The target was an HPF/RaiA family ribosome-associated protein from Bacteroidota, possibly a single domain of it: MKIQFNTDKTIIGDERHEDFFTSQIATELDRFQSHISRIEAHLSDENGKKKGIGDMRCLLEARIEGKQPIAVSFQANTMEQAVSGALEKLKASLNTIIGHMQNH

The starting binder was a nanobody, numbered here sequentially along its chain: QVQLVESGGGLVQPRGSLRLSCAASGFTFSDYLMSWYRQAPGKEREMVSTISSLGNRTNYSDSVKGRFTISRDNAKNTVYLHMNSLKPEDTAVYYCNALMGRNSPWGQGTQVTVSS

Predicted complex (target, then binder):
């Protein structure tokens, strides 16, 4: 399973935090590793610089062998919450797809 | 307003140890990842270590793995960097930062100088 992590270029310190989030993604998706060829992750600041407290979005796209890619996104106040929420949504979708494959 | 105040730097001999502290205010500290960065003269600021909001996940740059330990105390709104086996190449101004994206202000930092 190959993981590519990208951030909006307006996010400070983004290059060095890639390893932190890449490690989290790898760990949390490990049990699906045999089904996933690639994960693409994008972290962005959706609010720009105005309204309210942070508006981070994490988009995850999973390329599944023999299937159409799955894409999920999650919006939260912090980077960590956005990544974690997107991972929970992706795991729920993967459980459904893997369950259907096993329950034919 | 977000404030970050680093302390604990100083002059230390090679193989020595230091403990840096970063006091945070103006935001909900326990919600955020915290990182330590450092900047040597004439170089770009580089990440040293990162800790998750709950303190249960950590990451280190290769240059400091096994020598530095990051920790946090959410009750005191403080993040720490325990630096052991210090080397001259660790000489830098050390900064903490919360991962708030574009709204992540920097403090003044704390100077660490490692010399014989």
């Amino acid at each position: 399973m190959k993981i590519q992590f990208n951030t909006d270029k307006t996010i400070i310190g983004d290059e060095r935090h890639e390893d932190f989030f890449t490690s989290q993604i790898a760990t949390e998706l490990d049990r699906f590793q045999s089904h996933i060829s690639r994960i693409e992750a994008h972290l962005s600041d959706e609010n720009g610089k105005k309204k309210g407290i942070g508006d981070m979005r994490c988009l995850l796209e999973a390329r599944i062998e023999g299937k159409q890619p799955i894409a999920v996104s999650f919006q939260a106040n912090t980077m960590e919450q956005a990544v974690s929420g997107a991972l929970e949504k992706l795991k729920a979708s993967l459980n459904t797809i893997i369950g259907h494959m096993q329950n034919h | 307003q977000v404030q970050l105040v680093e302390s604990g730097g100083g002059l230390v001999q090679p193989r020595g140890s230091l403990r840096l502290s970063c006091a945070a205010s103006g935001f909900t500290f326990s919600d955020y990842l915290m990182s330590w960065y450092r900047q040597a003269p004439g170089k770009e600021r580089e990440m040293v270590s990162t800790i998750s909001s709950l303190g249960n996940r950590t990451n280190y740059s290769d240059s400091v793995k096994g020598r530095f330990t990051i920790s946090r105390d959410n009750a005191k709104n403080t993040v720490y960097l325990h630096m052991n086996s210090l080397k001259p190449e660790d000489t830098a101004v050390y900064y903490c930062n919360a991962l708030m994206g574009r709204n992540s202000p920097w403090g003044q930092g704390t100077q660490v100088t490692v010399s014989s």

The site had a helical face, with the target's Arg16, His17, Phe20, Phe21 and Gln24 on one stretch and Met79 and Glu80 on another, just after Thr78. Alongside lay strand residues Asp45 and Met56, and loops spanning Thr10 to Ile12 and Gly48 to Gly54. The nanobody met the helices mainly through CDR1, CDR2 and Leu99 of CDR3, while its Arg102 reached the target's Lys49.

All structures and binding outcomes here were predicted by computer, and none was measured in an assay. Each trial mutated the best design so far, the incumbent, and was compared with it.

The first trial changed glycine 101 to isoleucine, in CDR3, and predicted affinity was similar to the incumbent's. Glycine had only grazed the target's Ile11, Ile12 and Met79, whereas isoleucine rested against Asp45, Gly54 and Met56. The added contact brought no evident benefit, so glycine stayed.

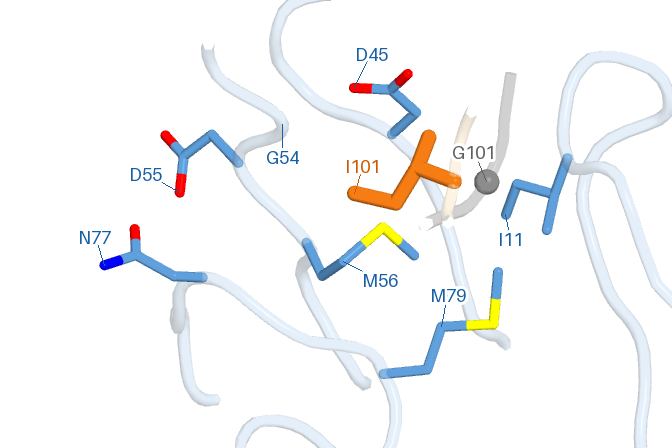
Glycine 101 to isoleucine near the target's Asp45, Gly54 and Met56, with the old residue gray, the new one orange and the target's residues blue. Throughout, dashed lines are the polar contacts of just the one model drawn; the text counts only contacts that most of the models share.

Leucine 33 to tyrosine, in CDR1, together with leucine 99 to arginine, was likely a major setback. The leucines had covered the target's His17, Phe20, Phe21, Met79 and Glu80, and the variant could not be placed reliably. Larger, more polar side chains may have fitted this mostly hydrophobic patch poorly, though neither could be blamed individually.

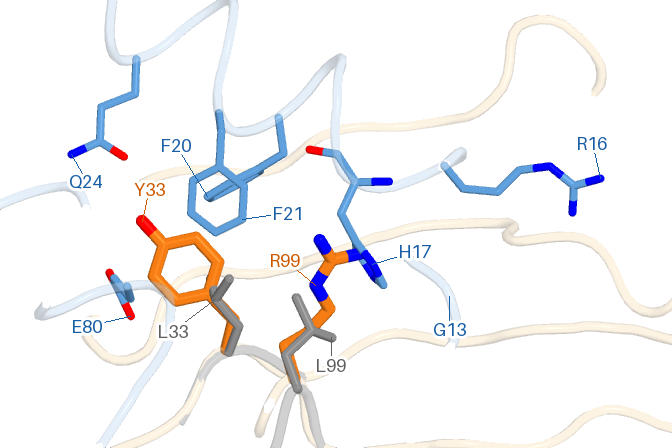
Leucine 33 to tyrosine and leucine 99 to arginine, overlaid on the earlier pose near the target's His17, Phe20 and Phe21.

Serine 53 to glycine with leucine 54 to tyrosine, both in CDR2, seemed in the prediction to strongly disfavor complex formation. Ser53 had hydrogen-bonded to the target's Glu80 through both backbone and side chain, while Leu54 had no consistent contact. The variant's position on the target was uncertain.

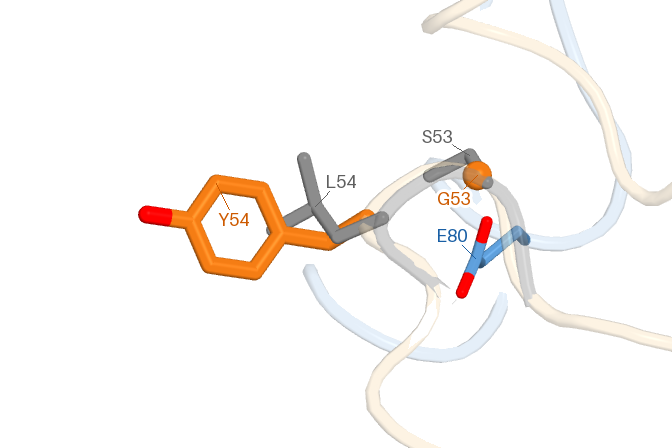
Serine 53 to glycine and leucine 54 to tyrosine, with the target's Glu80.

Serine 53 to glycine alone was predicted to make the binder less potent than the incumbent. Again no dependable pose emerged. Glycine removes the hydroxyl and loosens the backbone, either of which could have weakened the hold on the target's Glu80. The steeper decline in the previous trial suggested that tyrosine 54 had added a cost.

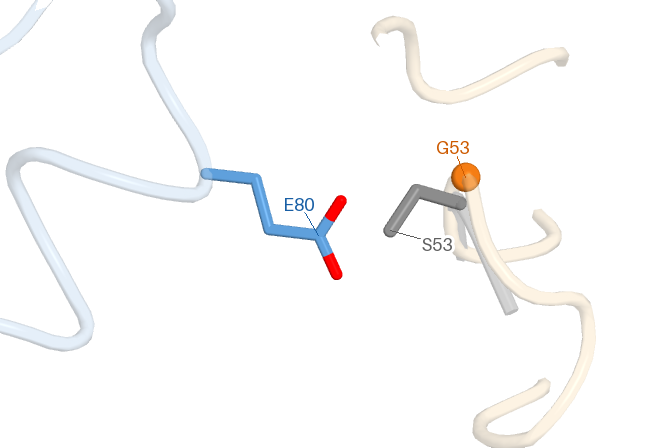
Serine 53 to glycine beside the target's Glu80.

For serine 53 to histidine with arginine 102 to leucine, predicted affinity was lower. The mutations replaced the binder's partners for the target's Glu80 and Lys49, and left the binding mode unresolved, so their effects could not be separated.

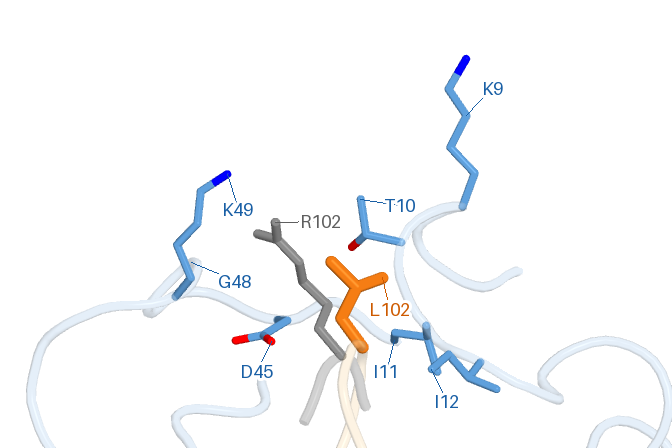
Arginine 102 to leucine, overlaid on the earlier pose near the target's Asp45 and Lys49.

Tyrosine 32 to phenylalanine, in CDR1, with serine 53 to glutamine was likely a large step backward. Tyr32 had lain against the target's Thr78, but the variant had no trustworthy placement. Glutamine, like histidine, can donate hydrogen bonds, so perhaps serine's short reach mattered at Glu80, although both replacements came with a second mutation.

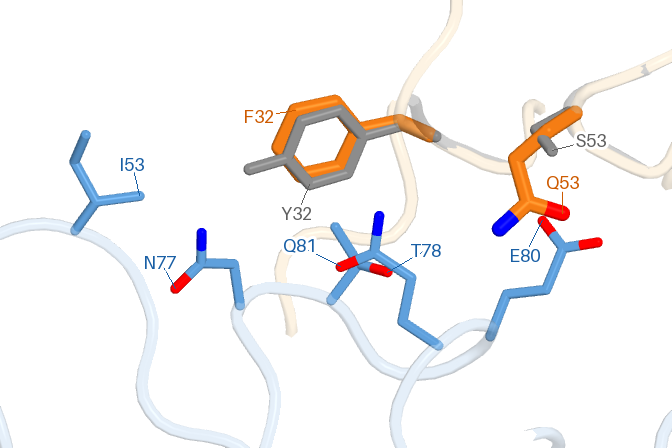
Tyrosine 32 to phenylalanine and serine 53 to glutamine, overlaid on the earlier pose near the target's Thr78 and Glu80.

Serine 35 to aspartate, in CDR1, seemed to favor the modelled complex. Aspartate kept serine's hydrogen bond to the target's His17 and also pressed against that residue, plausibly because a carboxylate is a good partner for a histidine's ring NH. Elsewhere, the binder's Arg57 gained a hydrogen bond to the backbone of Phe20, and its Leu33 lost contact with Phe21. This variant became the incumbent.

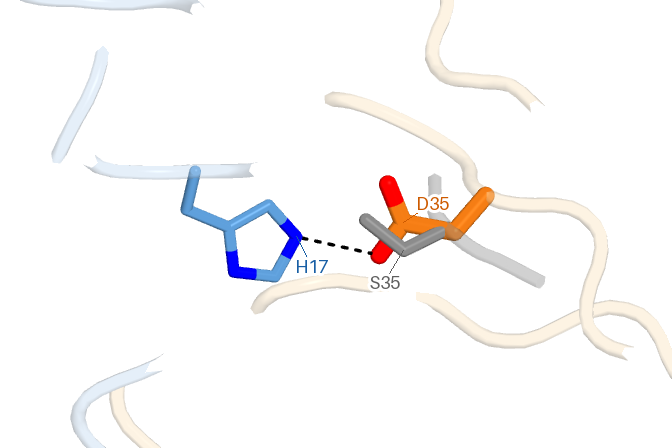
Serine 35 to aspartate beside the target's His17.

Threonine 50 to serine, in CDR2, was predicted to make the binder more potent. Both residues touched the target's Phe20, so the local contacts offered little explanation, though dropping a methyl group may have eased the fit. The binder's Arg102 gained a salt bridge to Asp45, while its Arg57 lost the new backbone bond. Ser50 was carried forward with Asp35.

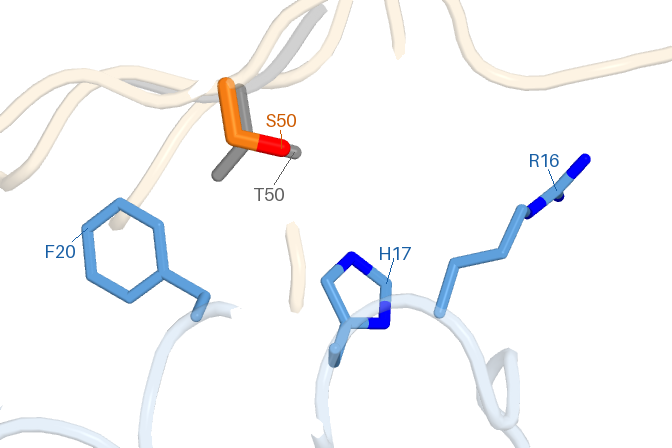
Threonine 50 to serine near the target's Arg16, His17 and Phe20.

With arginine 102 to methionine, predicted affinity fell below the incumbent's. The salt bridge to the target's Asp45 gave way to faint contacts with that residue and the surrounding loops. An uncharged side chain apparently offered too little in exchange.

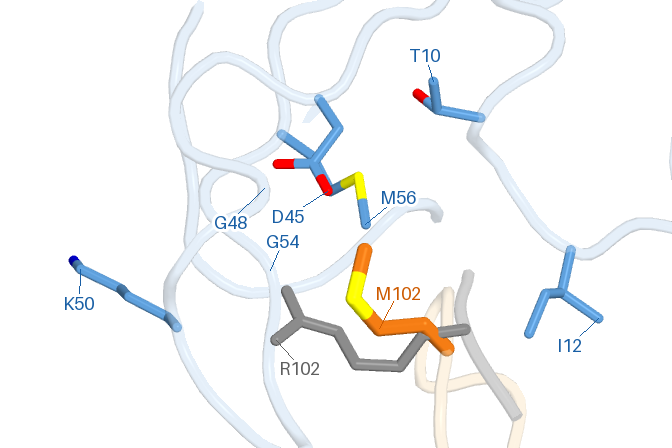
Arginine 102 to methionine near the target's Thr10, Ile12, Asp45 and Lys50.

Leucine 33 to phenylalanine was likely a severe setback. Leucine had sat against the target's Phe20, and the variant found no convincing pose. Pairing two aromatic rings can look attractive, but this result, like the earlier one involving tyrosine, suggested there was too little room.

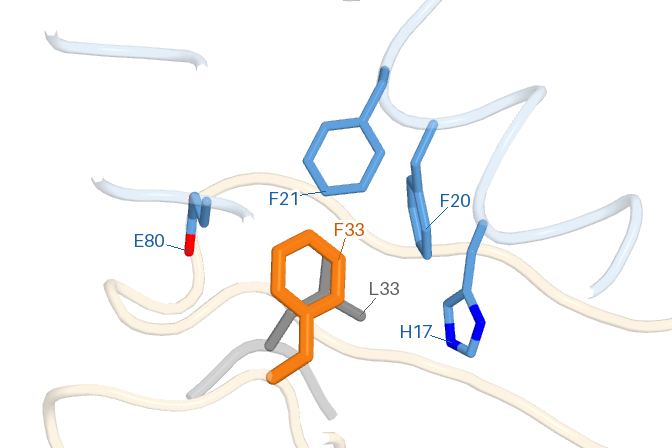
Leucine 33 to phenylalanine near the target's Phe20 and Phe21.

Leucine 99 to methionine with arginine 102 to asparagine appeared to disfavor the predicted complex. Methionine preserved leucine's contacts with the target's His17, Phe21 and Met79. Asparagine traded the salt bridge for hydrogen bonds to Asp45 and the backbones of Thr10 and Gly48. A backbone-to-backbone hydrogen bond between the binder's Gly101 and the target's Ile12 also disappeared. The new polar contacts may not have covered those losses.

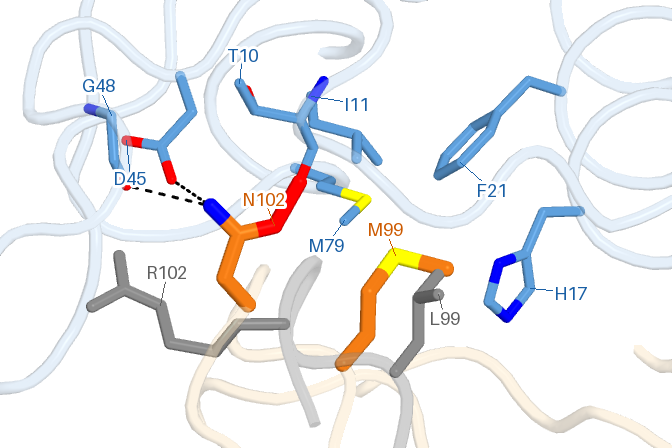
Leucine 99 to methionine and arginine 102 to asparagine, with the target's Thr10, His17, Phe21, Asp45 and Met79.

Isoleucine 51 to proline, in CDR2, was expected to leave the binder far less potent. Isoleucine had scarcely met the target's Phe20, yet the variant could not be positioned with confidence. Proline lacks a backbone NH and restricts the chain, so it may have distorted the support for CDR2.

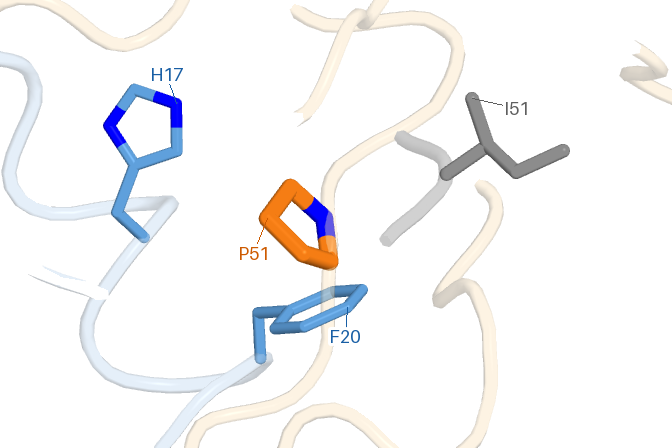
Isoleucine 51 to proline, overlaid on the earlier pose near the target's His17 and Phe20.

For tyrosine 32 to serine, predicted affinity was much lower. The ring had leaned on the target's Thr78, whereas serine only brushed Thr78 and Glu80, and the binder's Gly101 lost its bond to Ile12. The ring probably supplied bulk that a hydroxyl alone could not replace.

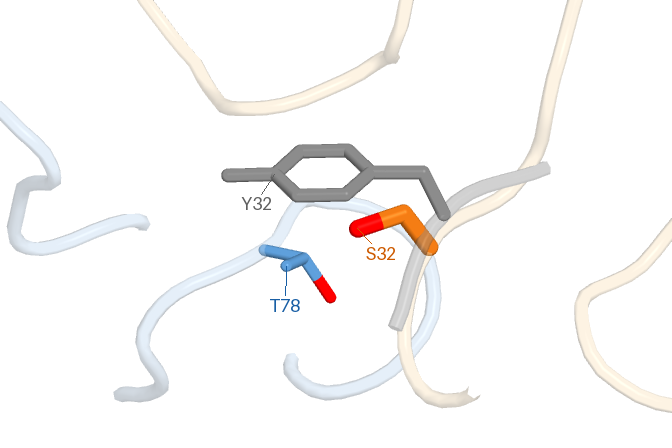
Tyrosine 32 to serine beside the target's Thr78.

Aspartate 31 to glutamate with aspartate 35 to leucine, both in CDR1, was likely a substantial setback, and no reliable pose was found. Asp31 had made only glancing contact with the target's Thr78, Glu80 and Gln81. Leucine could not reproduce Asp35's hydrogen bond to His17, making it the likelier cause, though an unproven one.

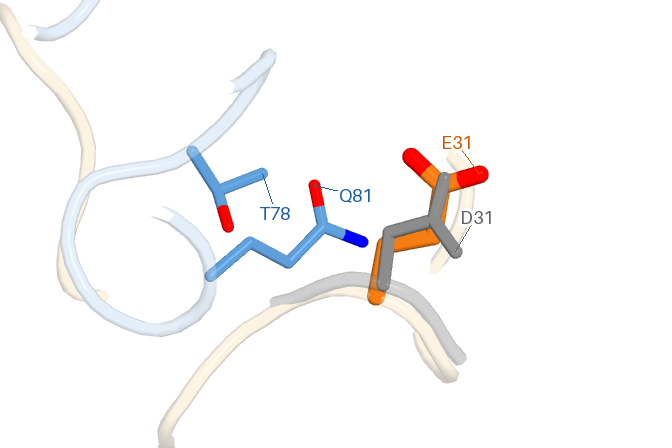
Aspartate 31 to glutamate near the target's Thr78 and Gln81.

Leucine 99 to glutamine with asparagine 103 to phenylalanine, both in CDR3, seemed to disfavor the modelled complex. Glutamine retained the target's His17 and Met79 but lost Phe21. At position 103, a light touch on Ile12 became a contact with Gly52, which perhaps did not compensate for the reduced hydrophobic contact at 99.

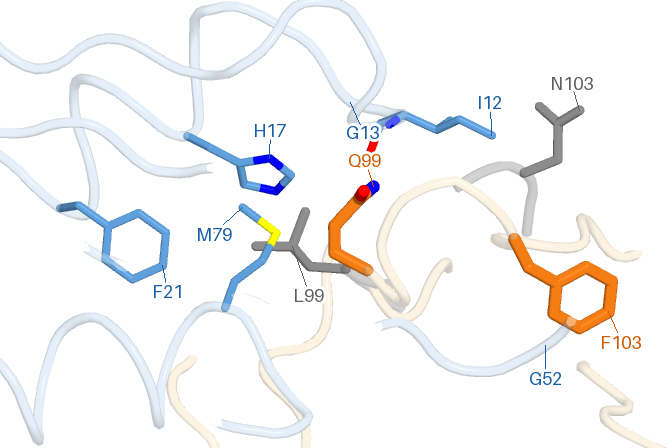
Leucine 99 to glutamine and asparagine 103 to phenylalanine, with the target's His17, Phe21, Gly52 and Met79.

Aspartate 35 to histidine with threonine 58 to glycine, in CDR2, was predicted to make the binder much less potent. The variant's placement was unclear. Histidine put a bulkier ring where the carboxylate had met the target's His17. Thr58 had hardly reached Phe20, but glycine there might also have loosened CDR2.

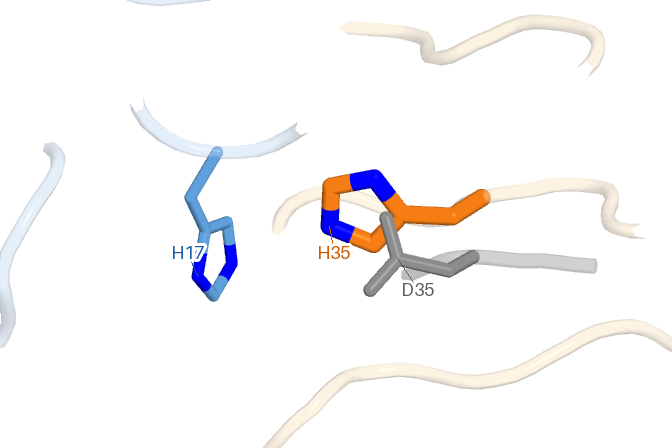
Aspartate 35 to histidine beside the target's His17.

With arginine 57 to aspartate, in CDR2, and leucine 99 to tyrosine, predicted affinity was lower. Aspartate kept contact with the target's Phe20 but lost Gln24 and a salt bridge to Glu28, whose charge it might repel. The pose shifted, and tyrosine left His17 and Phe21 to contact Ile11, Ile12 and Met56, keeping Met79 and hydrogen-bonding to Asp45. The binder's Met100 gained a backbone bond with Gly54, while its Gly101 bond and Arg102 salt bridge were lost. This trial could not apportion the outcome between the mutations.

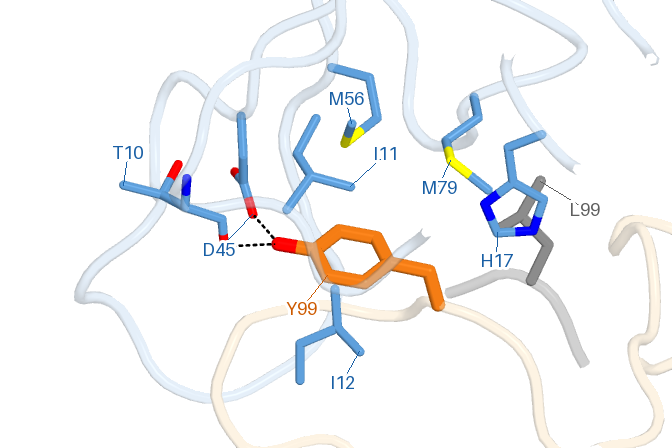
Leucine 99 to tyrosine among the target's Ile11, Ile12, Asp45, Met56 and Met79.

Leucine 99 to proline was likely a setback. Proline still met the target's His17 and Met79 but not Phe21, and the Gly101 bond to Ile12 vanished, perhaps because proline constrained CDR3. The binder's Leu33 regained Phe21 and its Arg57 hydrogen-bonded to Gln24, apparently without making up the difference.

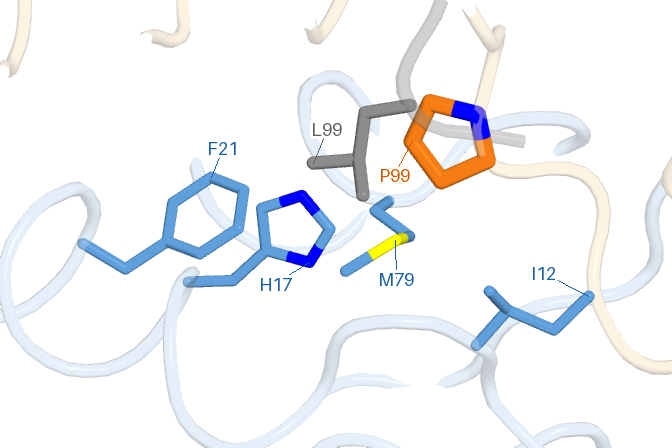
Leucine 99 to proline near the target's His17, Phe21 and Met79.

Leucine 99 to tyrosine with asparagine 103 to aspartate seemed to favor the predicted complex. The pose shifted, and tyrosine exchanged the target's His17 and Phe21 for Ile11, Ile12, Asp45 and Met56, keeping Met79 and hydrogen-bonding to Asp45 and the backbone of Ile11. Asp103 moved from grazing Ile12 to lying against Lys51, where its negative charge may have helped. The binder's Leu33 recovered Phe21, and its Met100 formed a backbone bond with Gly54. Gly101 lost its bond to Ile12, and Arg102 left Asp45 for Lys49. Unlike the earlier Tyr99 variant, this one both retained Arg57 and added Asp103, so neither new mutation could take sole credit. It became the incumbent.

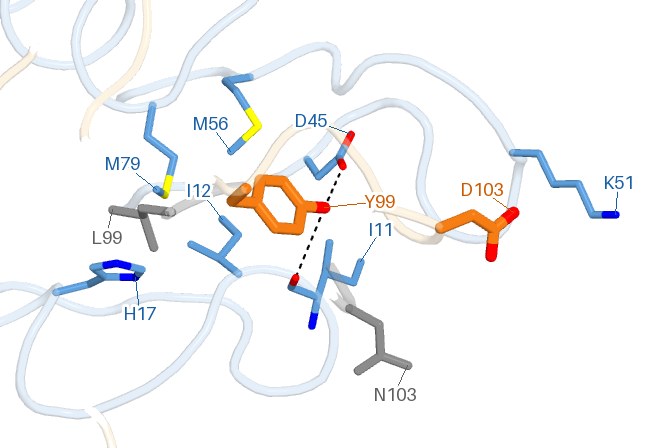
Leucine 99 to tyrosine and asparagine 103 to aspartate, with the target's Ile11, Asp45, Lys51, Met56 and Met79.

That variant, carrying Asp35, Ser50, Tyr99 and Asp103, was the best overall. It was predicted to bind far better than the start, with moderate confidence in its interface, and its sequence was: QVQLVESGGGLVQPRGSLRLSCAASGFTFSDYLMDWYRQAPGKEREMVSSISSLGNRTNYSDSVKGRFTISRDNAKNTVYLHMNSLKPEDTAVYYCNAYMGRDSPWGQGTQVTVSS

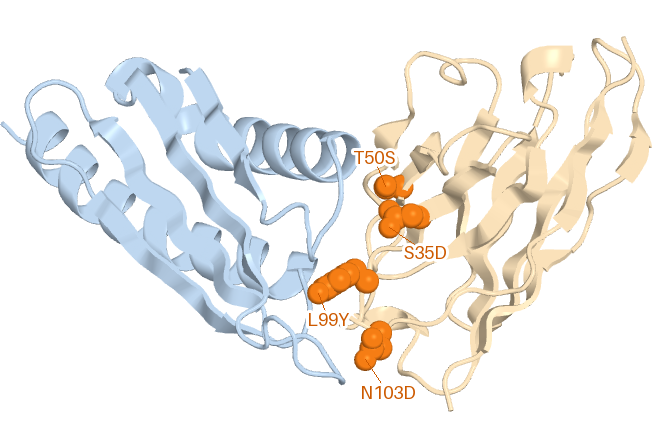
The final complex, with the target pale blue, the binder pale orange and side chains that differ from the start as orange spheres.

On the target's helical face, the predictions favored compact binder side chains: aspartate at 35 for His17, leucine at 33 for Phe20 and Phe21, and serine at 50 for Phe20. They also favored keeping Ser53 hydrogen-bonded to Glu80, the Tyr32 ring against Thr78, and probably Arg57 along Phe20 and Gln24.

In CDR3, they favored Tyr99 and Asp103 as a pair, with the ring among the target's Ile11, Ile12, Met56 and Met79, its hydroxyl available to Asp45, and the acid beside Lys51. Arginine remained the preferred residue at 102, although its salt bridge proved dispensable.

The predictions disfavored an aromatic ring at binder position 33, serine at 32, glycine at 53, methionine at 102 and proline at 51 or 99. Bulkier residues at 35 and 53 also looked unpromising, though they were tried only alongside other mutations.